Engineer: A glutamate sits between aspartates on a helix of our target, an Asp23/Gls24 family envelope stress response protein from the Bacteroidota/Chlorobiota group. The binder is an antibody Fv, numbered sequentially along each chain.

The target sequence is: MAVLGSDISIDLHIVGDVELDTIRGIVQNNGRLRPELAKDLRRAIEDTTRDIIEDAGVTGCTLSVNLSLVEETVPGAPRQRVDARLDVEGDRSQLAAVDNALDTPKRARISDAAEACLDERLQERGLTDVVDCTVIVPPVQFR

The starting heavy and light chains are: VH: QVQLVQSGAEVKKPGASVKVSCETSGYNIEDYIISWVRQAPGHGLEWMGWIIPKYDWINYAQKLQGRVTMTTDTSTSTAYMELRSLRSDDTAVYYCARSSEDNPAMAYWGQGTLVTVSS VL: DIQMTQSPSSVSASVGDRVTITCRASQGIRKKLAWFQHKPGKAPKLLIYAASNLQSGVPSRFSGSGSGTDFTLTISSLQPEDFATYYCQQYHGYTYTFGQGTRLEIK

Backbone model:
């Protein structure tokens, strides 16, 4: 069995009049990722990825998403970052097909699904004008 | 101080290729998006593609797919854009640009490279 | 690809005027829109990112607004150095596109 993966980044940036602690509160509580957000992000990424893989005719792979909070120290870049490690486990012929299926447009669907989770929370809190969410899903690579 | 310095102007015949360089300094070339943008005389800005060197991840504008290659050389901190099978309508000023520290917007620009394609 | 349509294609205005330029996206792009100023012989200059956030070093007379598909750049009191062509550019998803540009001429 082999593993094909993508190291997804989810960034919340201040783009208006709001405190950093406010955007941290969207994703974390007491330094821990909020369980409800983690559940929704894992489902959004996993379900979208599974739909892409199954539409390409590949079955029997195991998907997992592991989330972690990232402490960013870049000066002048007030943001909150969450990393999502997407792994697809299967045999090499299955994973070659997965690699082909996860082209740039398909990975854009994954980023859109993750962005939607964050956008929902921003809308609930009236923050869509002052916080921007960026999700990057790089090409998958063998691990 | 982020700087992007491009190679000099070029004159080419139709069917030839051109490779424009973009030497970067003041940051680690691996860490940011580098886009290529061109402007033909009398026309607007046209995005050509970008590269994220850390992931060796490249995305080209659809109309240029198959004719363009973007690369980086991390040992010299230089990005390259090669355009093949040149036509007269490829005459343009070509720019490289780097993303901002905190968003994908193109915050830092090279000075531009004029490429003239004429018979 | 997401198409970006700017309006008007050109505008003539006097120093001190308020100028408004609009940009429409062919599909929703949230706030993932930048505005650029481009003068002949110079590289484009980023003015606004995330639809409304002013880039460092840009005068406060420039402002941006909008979300989804409709966006506006405003210059509140036009100065002589603002003669230029202005472009919107979306960065939603993994392809970028520019609007066709708006040429601002000073009377």
């Amino acid at each position: 069995m082999a593993v094909l993966g993508s190291d997804i980044s989810i960034d919340l940036h201040i783009v208006g009049d709001v405190e950093l602690d406010t955007i941290r509160g969207i994703v974390q509580n007491n330094g821990r990722l909020r369980p409800e957000l983690a559940k929704d992000l894992r489902r959004a990424i996993e379900d979208t990825t599974r739909d892409i893989i199954e539409d390409a005719g590949v079955t029997g792979c195991t998907l997992s998403v592991n989330l972690s909070l990232v402490e960013e120290t870049v000066p002048g870049a007030p943001r909150q970052r969450v990393d999502a490690r997407l792994d697809v486990e299967g045999d090499r012929s299955q994973l070659a097909a997965v690699d082909n299926a996860l082209d740039t447009p398909k990975r854009a669907r994954i980023s859109d699904a993750a962005e939607a989770c964050l956008d929902e929370r921003l809308q609930e809190r009236g923050l869509t004008d002052v916080v921007d969410c960026t999700v990057i899903v790089p090409p998958v690579q063998f691990r | 101080q982020v700087q992007l310095v491009q190679s000099g102007a070029e004159v080419k015949k139709p069917g030839a290729s051109v490779k424009v360089s973009c030497e970067t300094s003041g940051y680690n070339i691996e860490d940011y998006i580098i886009s290529w943008v061109r402007q033909a005389p009398g026309h607007g800005l046209e995005w050509m593609g970008w590269i994220i060197p850390k992931y060796d991840w490249i995305n080209y504008a659809q109309k240029l797919q198959g004719r363009v290659t973007m690369t980086t050389d991390t040992s010299t901190s230089t990005a390259y854009m090669e355009l093949r099978s040149l036509r007269s309508d490829d005459t343009a000023v070509y720019y490289c640009a780097r993303s901002s520290e905190d968003n994908p917007a193109m915050a830092y620009w090279g000075q531009g490279t004029l490429v003239t394609v004429s018979s | 690809d997401i198409q970006m349509t700017q309006s008007p294609s050109s505008v003539s205005a006097s120093v001190g005027d308020r100028v408004t330029i609009t940009c429409r996206a062919s599909q929703g792009i949230r706030k993932k829109l930048a505005w650029f100023q481009h003068k002949p012989g110079k590289a484009p200059k980023l003015l606004i990112y995330a639809a409304s956030n002013l880039q460092s070093g840009v005068p406060s007379r420039f402002s941006g607004s909008g979300s989804g598909t409709d966006f506006t750049l405003t210059i509140s009191s036009l100065q002589p150095e603002d003669f230029a062509t202005y472009y919107c550019q979306q960065y939603h998803g993994y392809t970028y596109t520019f609007g066709q540009g708006t040429r601002l001429e000073i009377k």

Analyst: That is target Glu115, which forms an acidic patch with Asp112 and Asp119, near a strand running from Asp132 to Ile136. All structures and binding outcomes here are computed predictions, not measurements.

Engineer: Light Lys32 forms a salt bridge with target Glu115 and a hydrogen bond to the Cys133 backbone. What would you expect from light Lys32Ser?

Analyst: Expect much weaker binding than the starting design, which remains the current lead. No reliable pose emerges, but serine is probably too short to span those partners, and it has no charge to offer.

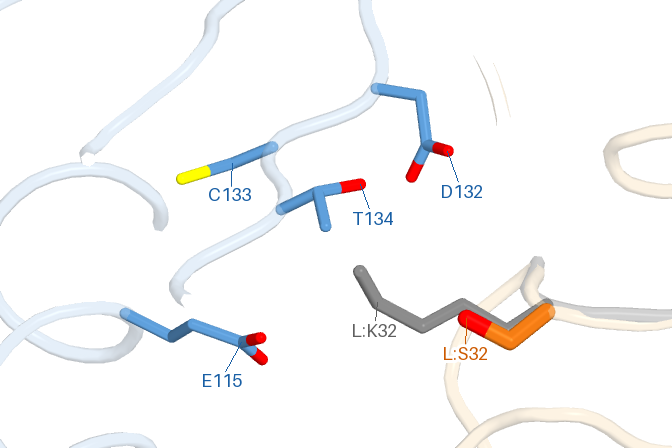
Light Lys32Ser is overlaid on the starting pose, with the old side chain gray, the new one orange, and target Glu115, Asp132 and Cys133 blue. These views use one predicted model apiece and draw its polar contacts as dashes; the description keeps to bonds found in a majority of the models.

Engineer: Heavy Asp102 makes a backbone hydrogen bond to target His13 and touches Ala77. Light Tyr94 lies against target Thr104, Arg107 and Ala108 and bonds to the Val137 backbone. Can heavy Asp102Gln with light Tyr94Pro be regarded as beneficial?

Analyst: No, the pair is predicted to be highly detrimental, and the binder cannot be placed with confidence. Proline removes the aromatic ring and constrains the loop, which could explain it, but either mutation may be responsible.

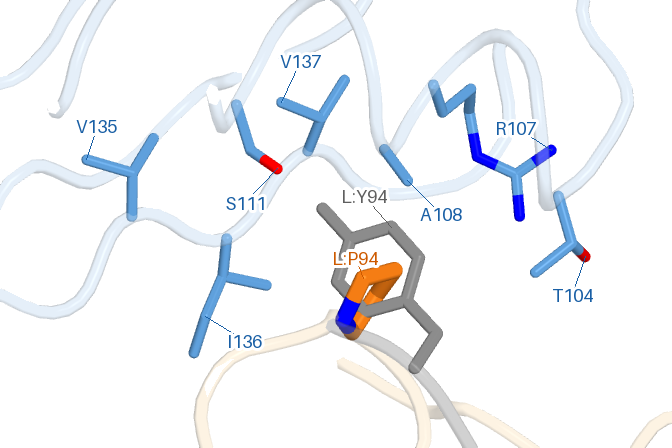
Light Tyr94Pro is shown with target Thr104, Arg107, Ala108 and Val137.

Engineer: Heavy Tyr55 rests on target Pro138, and light Lys31 pairs with target Asp129. How do heavy Tyr55Gln and light Lys31Met together alter the interaction?

Analyst: The modelled interaction is greatly diminished, with no dependable pose. Giving up both ring packing and a salt bridge is a plausible cause, though their shares cannot be separated.

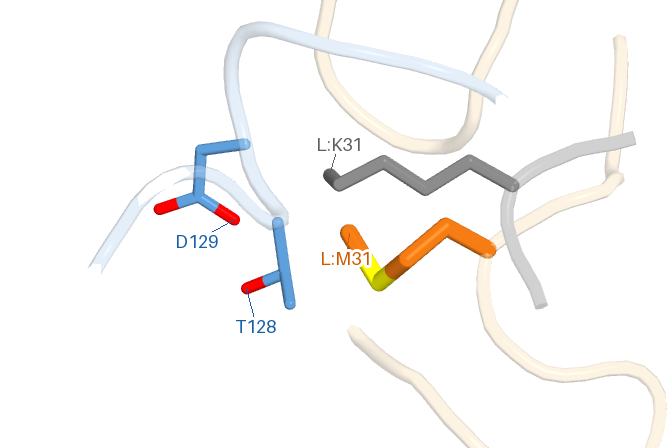
Light Lys31Met is shown beside target Thr128 and Asp129.

Engineer: Light Arg30 forms salt bridges with target Glu115 and Asp119. Does light Arg30Glu bind less or more avidly than the current lead?

Analyst: Less avidly, by prediction, so the starting design stays. The geometry is uncertain, but a negative side chain facing that acidic helix would presumably be repelled.

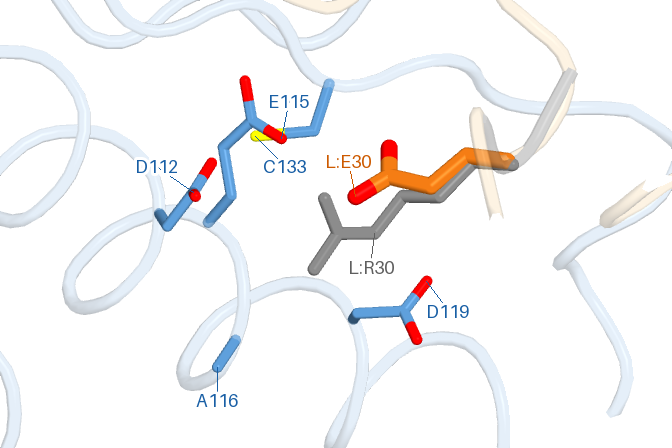
Light Arg30Glu is overlaid on the earlier pose near target Asp112, Glu115 and Asp119.

Engineer: Light Tyr49, in the framework, only grazes target Val15. Explain whether light Tyr49Leu gains or loses affinity.

Analyst: It gains a great deal of predicted affinity and becomes the current lead. Leucine also just brushes Val15, so the local contact does not explain the gain. Hydrogen bonds appear elsewhere: heavy Trp57 to target Thr104, heavy Asn103 to target Asp132, and light Arg30 to the target Asp112 backbone. Perhaps the smaller side chain lets both chains settle more favorably.

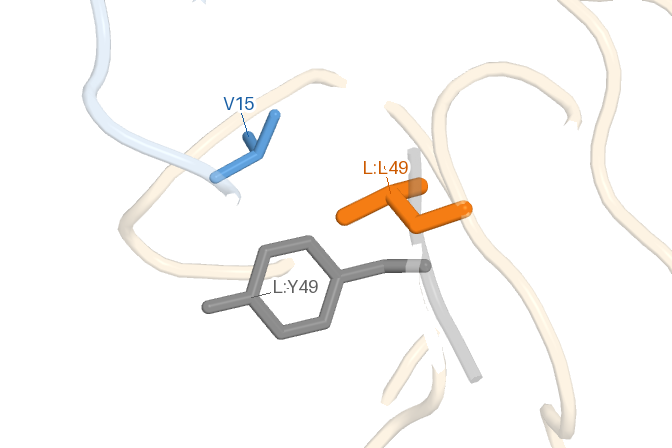
Light Tyr49Leu is shown next to target Val15.

Engineer: In this lead, heavy Pro104 touches target Thr134, while light Lys31 touches target Thr128 and pairs with Asp129. Predict the direction in which heavy Pro104Phe with light Lys31Arg shifts affinity.

Analyst: Upward; predicted affinity rises, and both mutations join the current lead. The phenylalanine reaches target Ile136 as well as Thr134. The arginine gives up the salt bridge, but lies along Thr128 and Asp129 and bonds to the Thr128 backbone. Light Tyr94 also gains contact with target Ser111, while light Asn53 loses a bond to the target Asp129 backbone. Broader packing may be the benefit, though neither mutation can be credited alone.

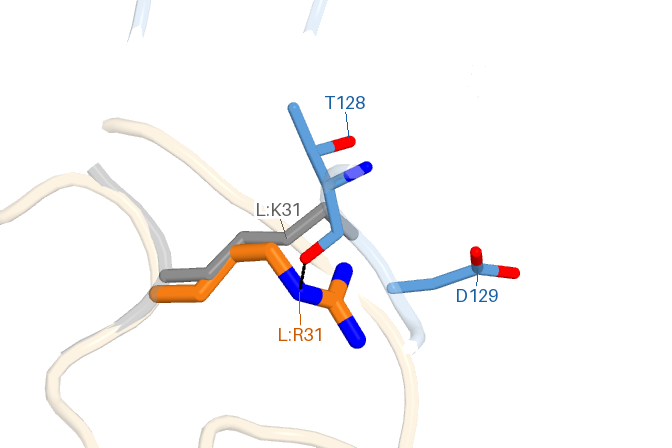
Light Lys31Arg is shown with target Thr128 and Asp129.

Engineer: Light Lys32 now bridges target Glu115 and Asp132 while bonding to the Cys133 backbone, and heavy Tyr55 still meets target Pro138. What would you expect from heavy Tyr55Leu with light Lys32Met?

Analyst: Expect far weaker binding, with no trustworthy pose. Methionine approaches lysine's length but lacks its charged amine, probably leaving those acids without a partner. Losing the tyrosine ring may add to the cost.

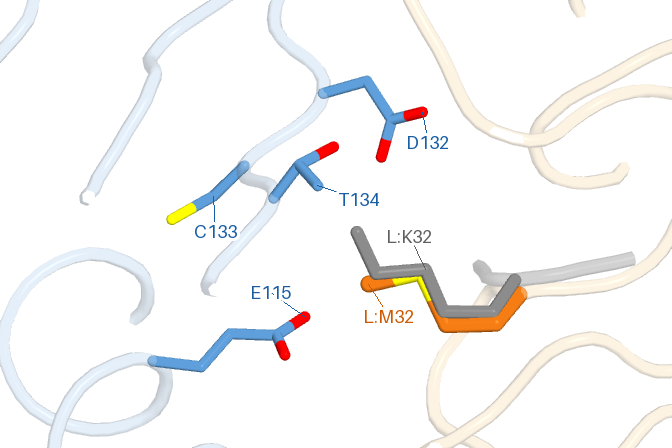
Light Lys32Met is overlaid on the earlier pose among target Glu115, Asp132 and Cys133.

Engineer: Given those same lysine contacts, can light Lys32His alone be regarded as beneficial?

Analyst: No, it is predicted to be detrimental. Histidine touches target Glu115 and hydrogen bonds to it and to the Cys133 backbone, but the salt bridges vanish. Other contacts go too, including the bond from light Tyr91 to target Asp132. Since histidine is mostly neutral, this suggests that hydrogen bonding cannot replace a positive charge here.

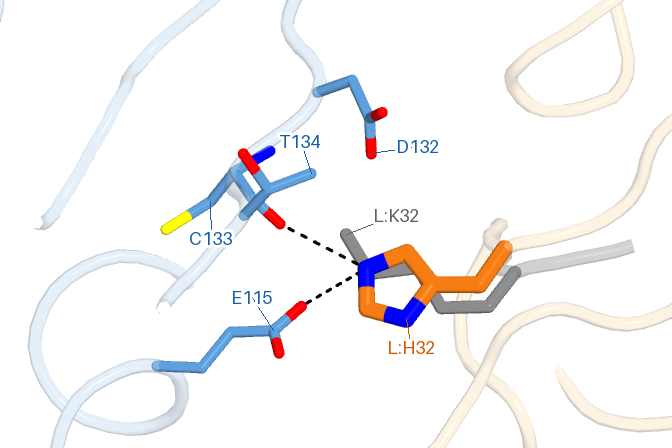
Light Lys32His is shown among target Glu115, Asp132 and Cys133.

Engineer: Heavy Trp57 bonds to target Thr104 and covers Arg107, Val137, Pro138 and Pro139. Light Arg31 holds target Thr128 and Asp129. State how heavy Trp57Lys with light Arg31Tyr alters the interaction.

Analyst: The predicted interaction is sharply diminished, and the binder's placement is unresolved. A thin, charged lysine seems a poor substitute for a broad ring over prolines, especially near target Arg107. The tyrosine could also contribute.

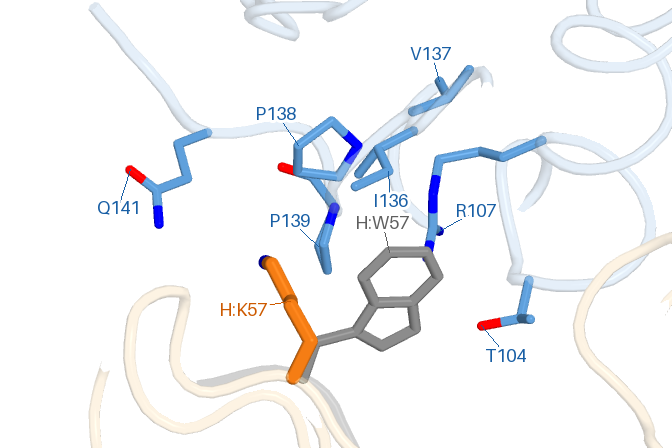
Heavy Trp57Lys is overlaid on the earlier pose by target Thr104, Arg107, Pro138 and Pro139.

Engineer: Light Ser52 scarcely reaches target Asp129, and light Lys32 holds target Glu115, Asp132 and Cys133. Does light Lys32Leu with light Ser52Ile bind less or more avidly than the current lead?

Analyst: Much less avidly, as modelled, and without a credible pose. A hydrocarbon between acids is the likely problem, consistent with the other replacements of this lysine, although the isoleucine's effect is unknown.

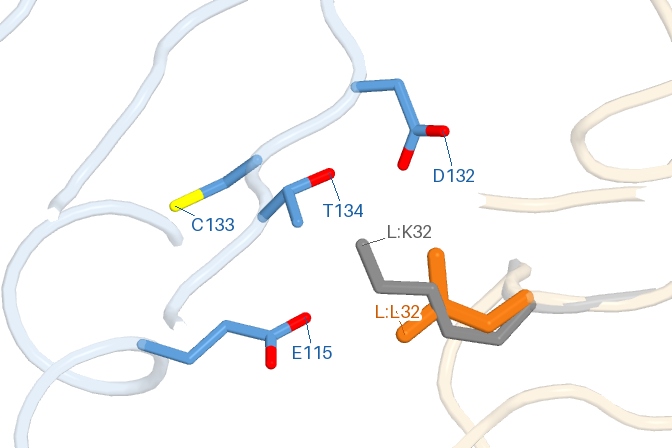
Light Lys32Leu is overlaid on the earlier pose beside target Glu115, Asp132 and Cys133.

Engineer: Light Ala50 sits against target Asp132. Does light Ala50Arg gain or lose affinity?

Analyst: It loses predicted affinity. The arginine does form salt bridges with target Asp119 and Asp132, and bonds to the Thr128 and Val131 backbones. However, light Arg31 loses its hold on target Thr128 and Asp129. The arginines may compete for the same loop, so the new contacts come at a neighbor's expense.

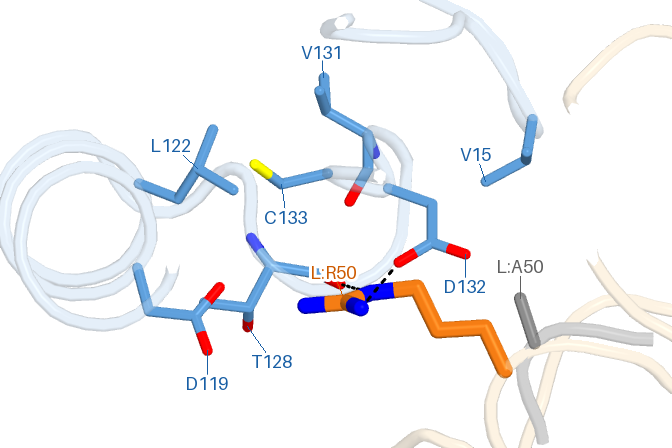
Light Ala50Arg is shown with target Asp119, Thr128, Val131 and Asp132.

Engineer: Heavy Tyr55 leans on target Pro138. Which way does heavy Tyr55Arg shift affinity?

Analyst: Downward; predicted affinity drops steeply. The arginine touches target Ile136 and Pro138 and bonds to Ser9 and the Asp7 backbone, but it comes close to target Arg81. Despite some gains elsewhere, heavy Trp57 loses target Thr104 and Arg107. Charge repulsion and the disturbed tryptophan probably outweigh the new bonds.

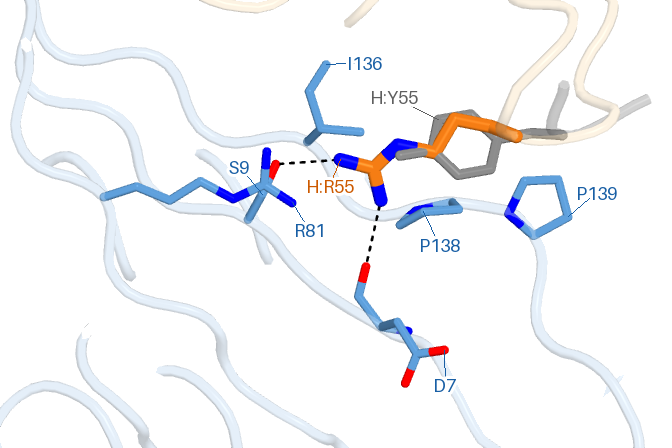
Heavy Tyr55Arg is shown with target Asp7, Ser9, Arg81, Ile136 and Pro138.

Engineer: Light Arg30 pairs with target Asp112, Glu115 and Asp119. Light Tyr94 lies against target Thr104, Ala108 and Ser111, bonding to Ser111 and the Val135 and Val137 backbones. What would you expect from light Arg30Asn with light Tyr94Phe?

Analyst: Expect much weaker binding, so the current lead stands. No convincing pose is available. Asparagine lacks the charge and phenylalanine the hydroxyl, so polar contacts probably suffer at both positions, in unknown proportion.

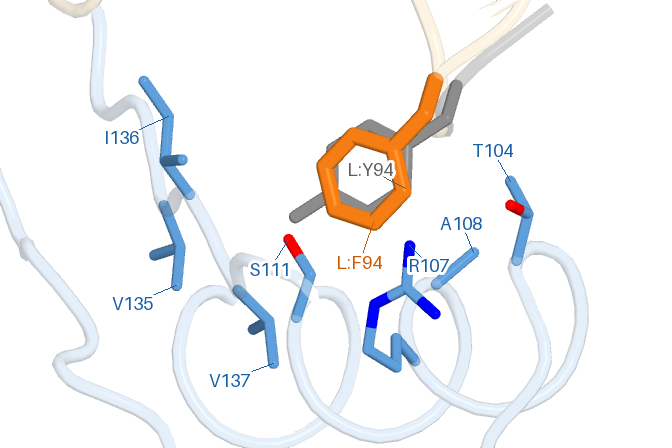
Light Tyr94Phe is shown near target Ala108, Ser111, Val135 and Val137.

Engineer: Neither heavy Pro53 nor heavy Ala105 touches the target consistently. Can heavy Pro53Ser with heavy Ala105Ile be regarded as beneficial?

Analyst: Yes, the pair is predicted to be beneficial and joins the current lead. The serine still makes no lasting contact and the isoleucine only skims target Asp132, so direct contacts explain little. Heavy Asp102 gains a salt bridge to target Arg81, though it also nears the like-charged Asp11, and light Asn53 regains its bond to the target Asp129 backbone. Either mutation might be adjusting the loops.

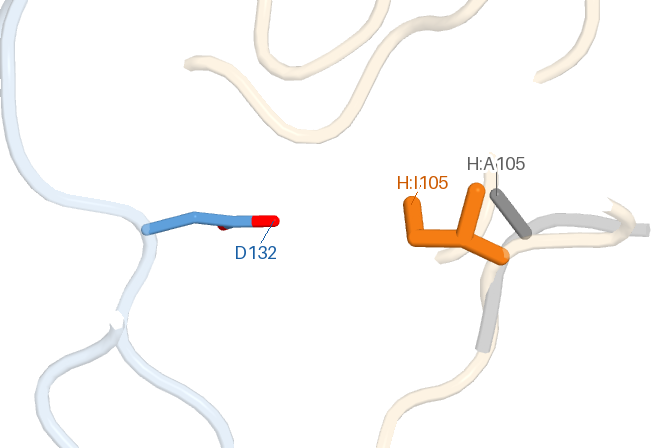
Heavy Ala105Ile is shown beside target Asp132.

Engineer: Which design is best overall?

Analyst: The one carrying light Tyr49Leu and Lys31Arg with heavy Pro53Ser, Pro104Phe and Ala105Ile. It is predicted to bind far better than the start, with a confidently modelled interface.

Its sequence is: VH: QVQLVQSGAEVKKPGASVKVSCETSGYNIEDYIISWVRQAPGHGLEWMGWIISKYDWINYAQKLQGRVTMTTDTSTSTAYMELRSLRSDDTAVYYCARSSEDNFIMAYWGQGTLVTVSS VL: DIQMTQSPSSVSASVGDRVTITCRASQGIRRKLAWFQHKPGKAPKLLILAASNLQSGVPSRFSGSGSGTDFTLTISSLQPEDFATYYCQQYHGYTYTFGQGTRLEIK

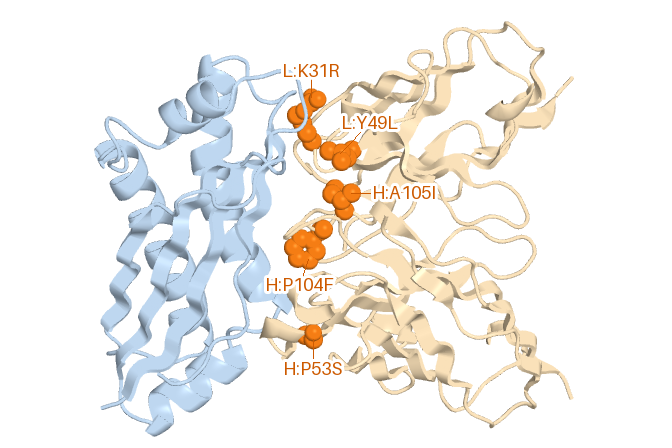
The whole final complex shows the target in pale blue and the binder in pale orange, with side chains that differ from the start as orange spheres.

Engineer: What does this target want from a binder?

Analyst: The predictions favor long, positive side chains facing its acids: light Arg30 at target Asp112, Glu115 and Asp119, and light Lys32 between target Glu115 and Asp132. Single mutations support both. Nearby, they favor light Arg31 along target Thr128 and Asp129, a small light Ala50, and light Leu49 by target Val15.

They also favor aromatics over the strand and its neighbors: heavy Phe104 on target Thr134, heavy Tyr55 and Trp57 around target Pro138, and light Tyr94, whose hydroxyl can bond to the target backbone. That evidence is less direct, coming mostly from paired mutations.

They disfavor removing the charge of light Lys32, placing an acid at light position 30, and adding arginine at light position 50 or heavy position 55, where new bonds appear to displace established ones.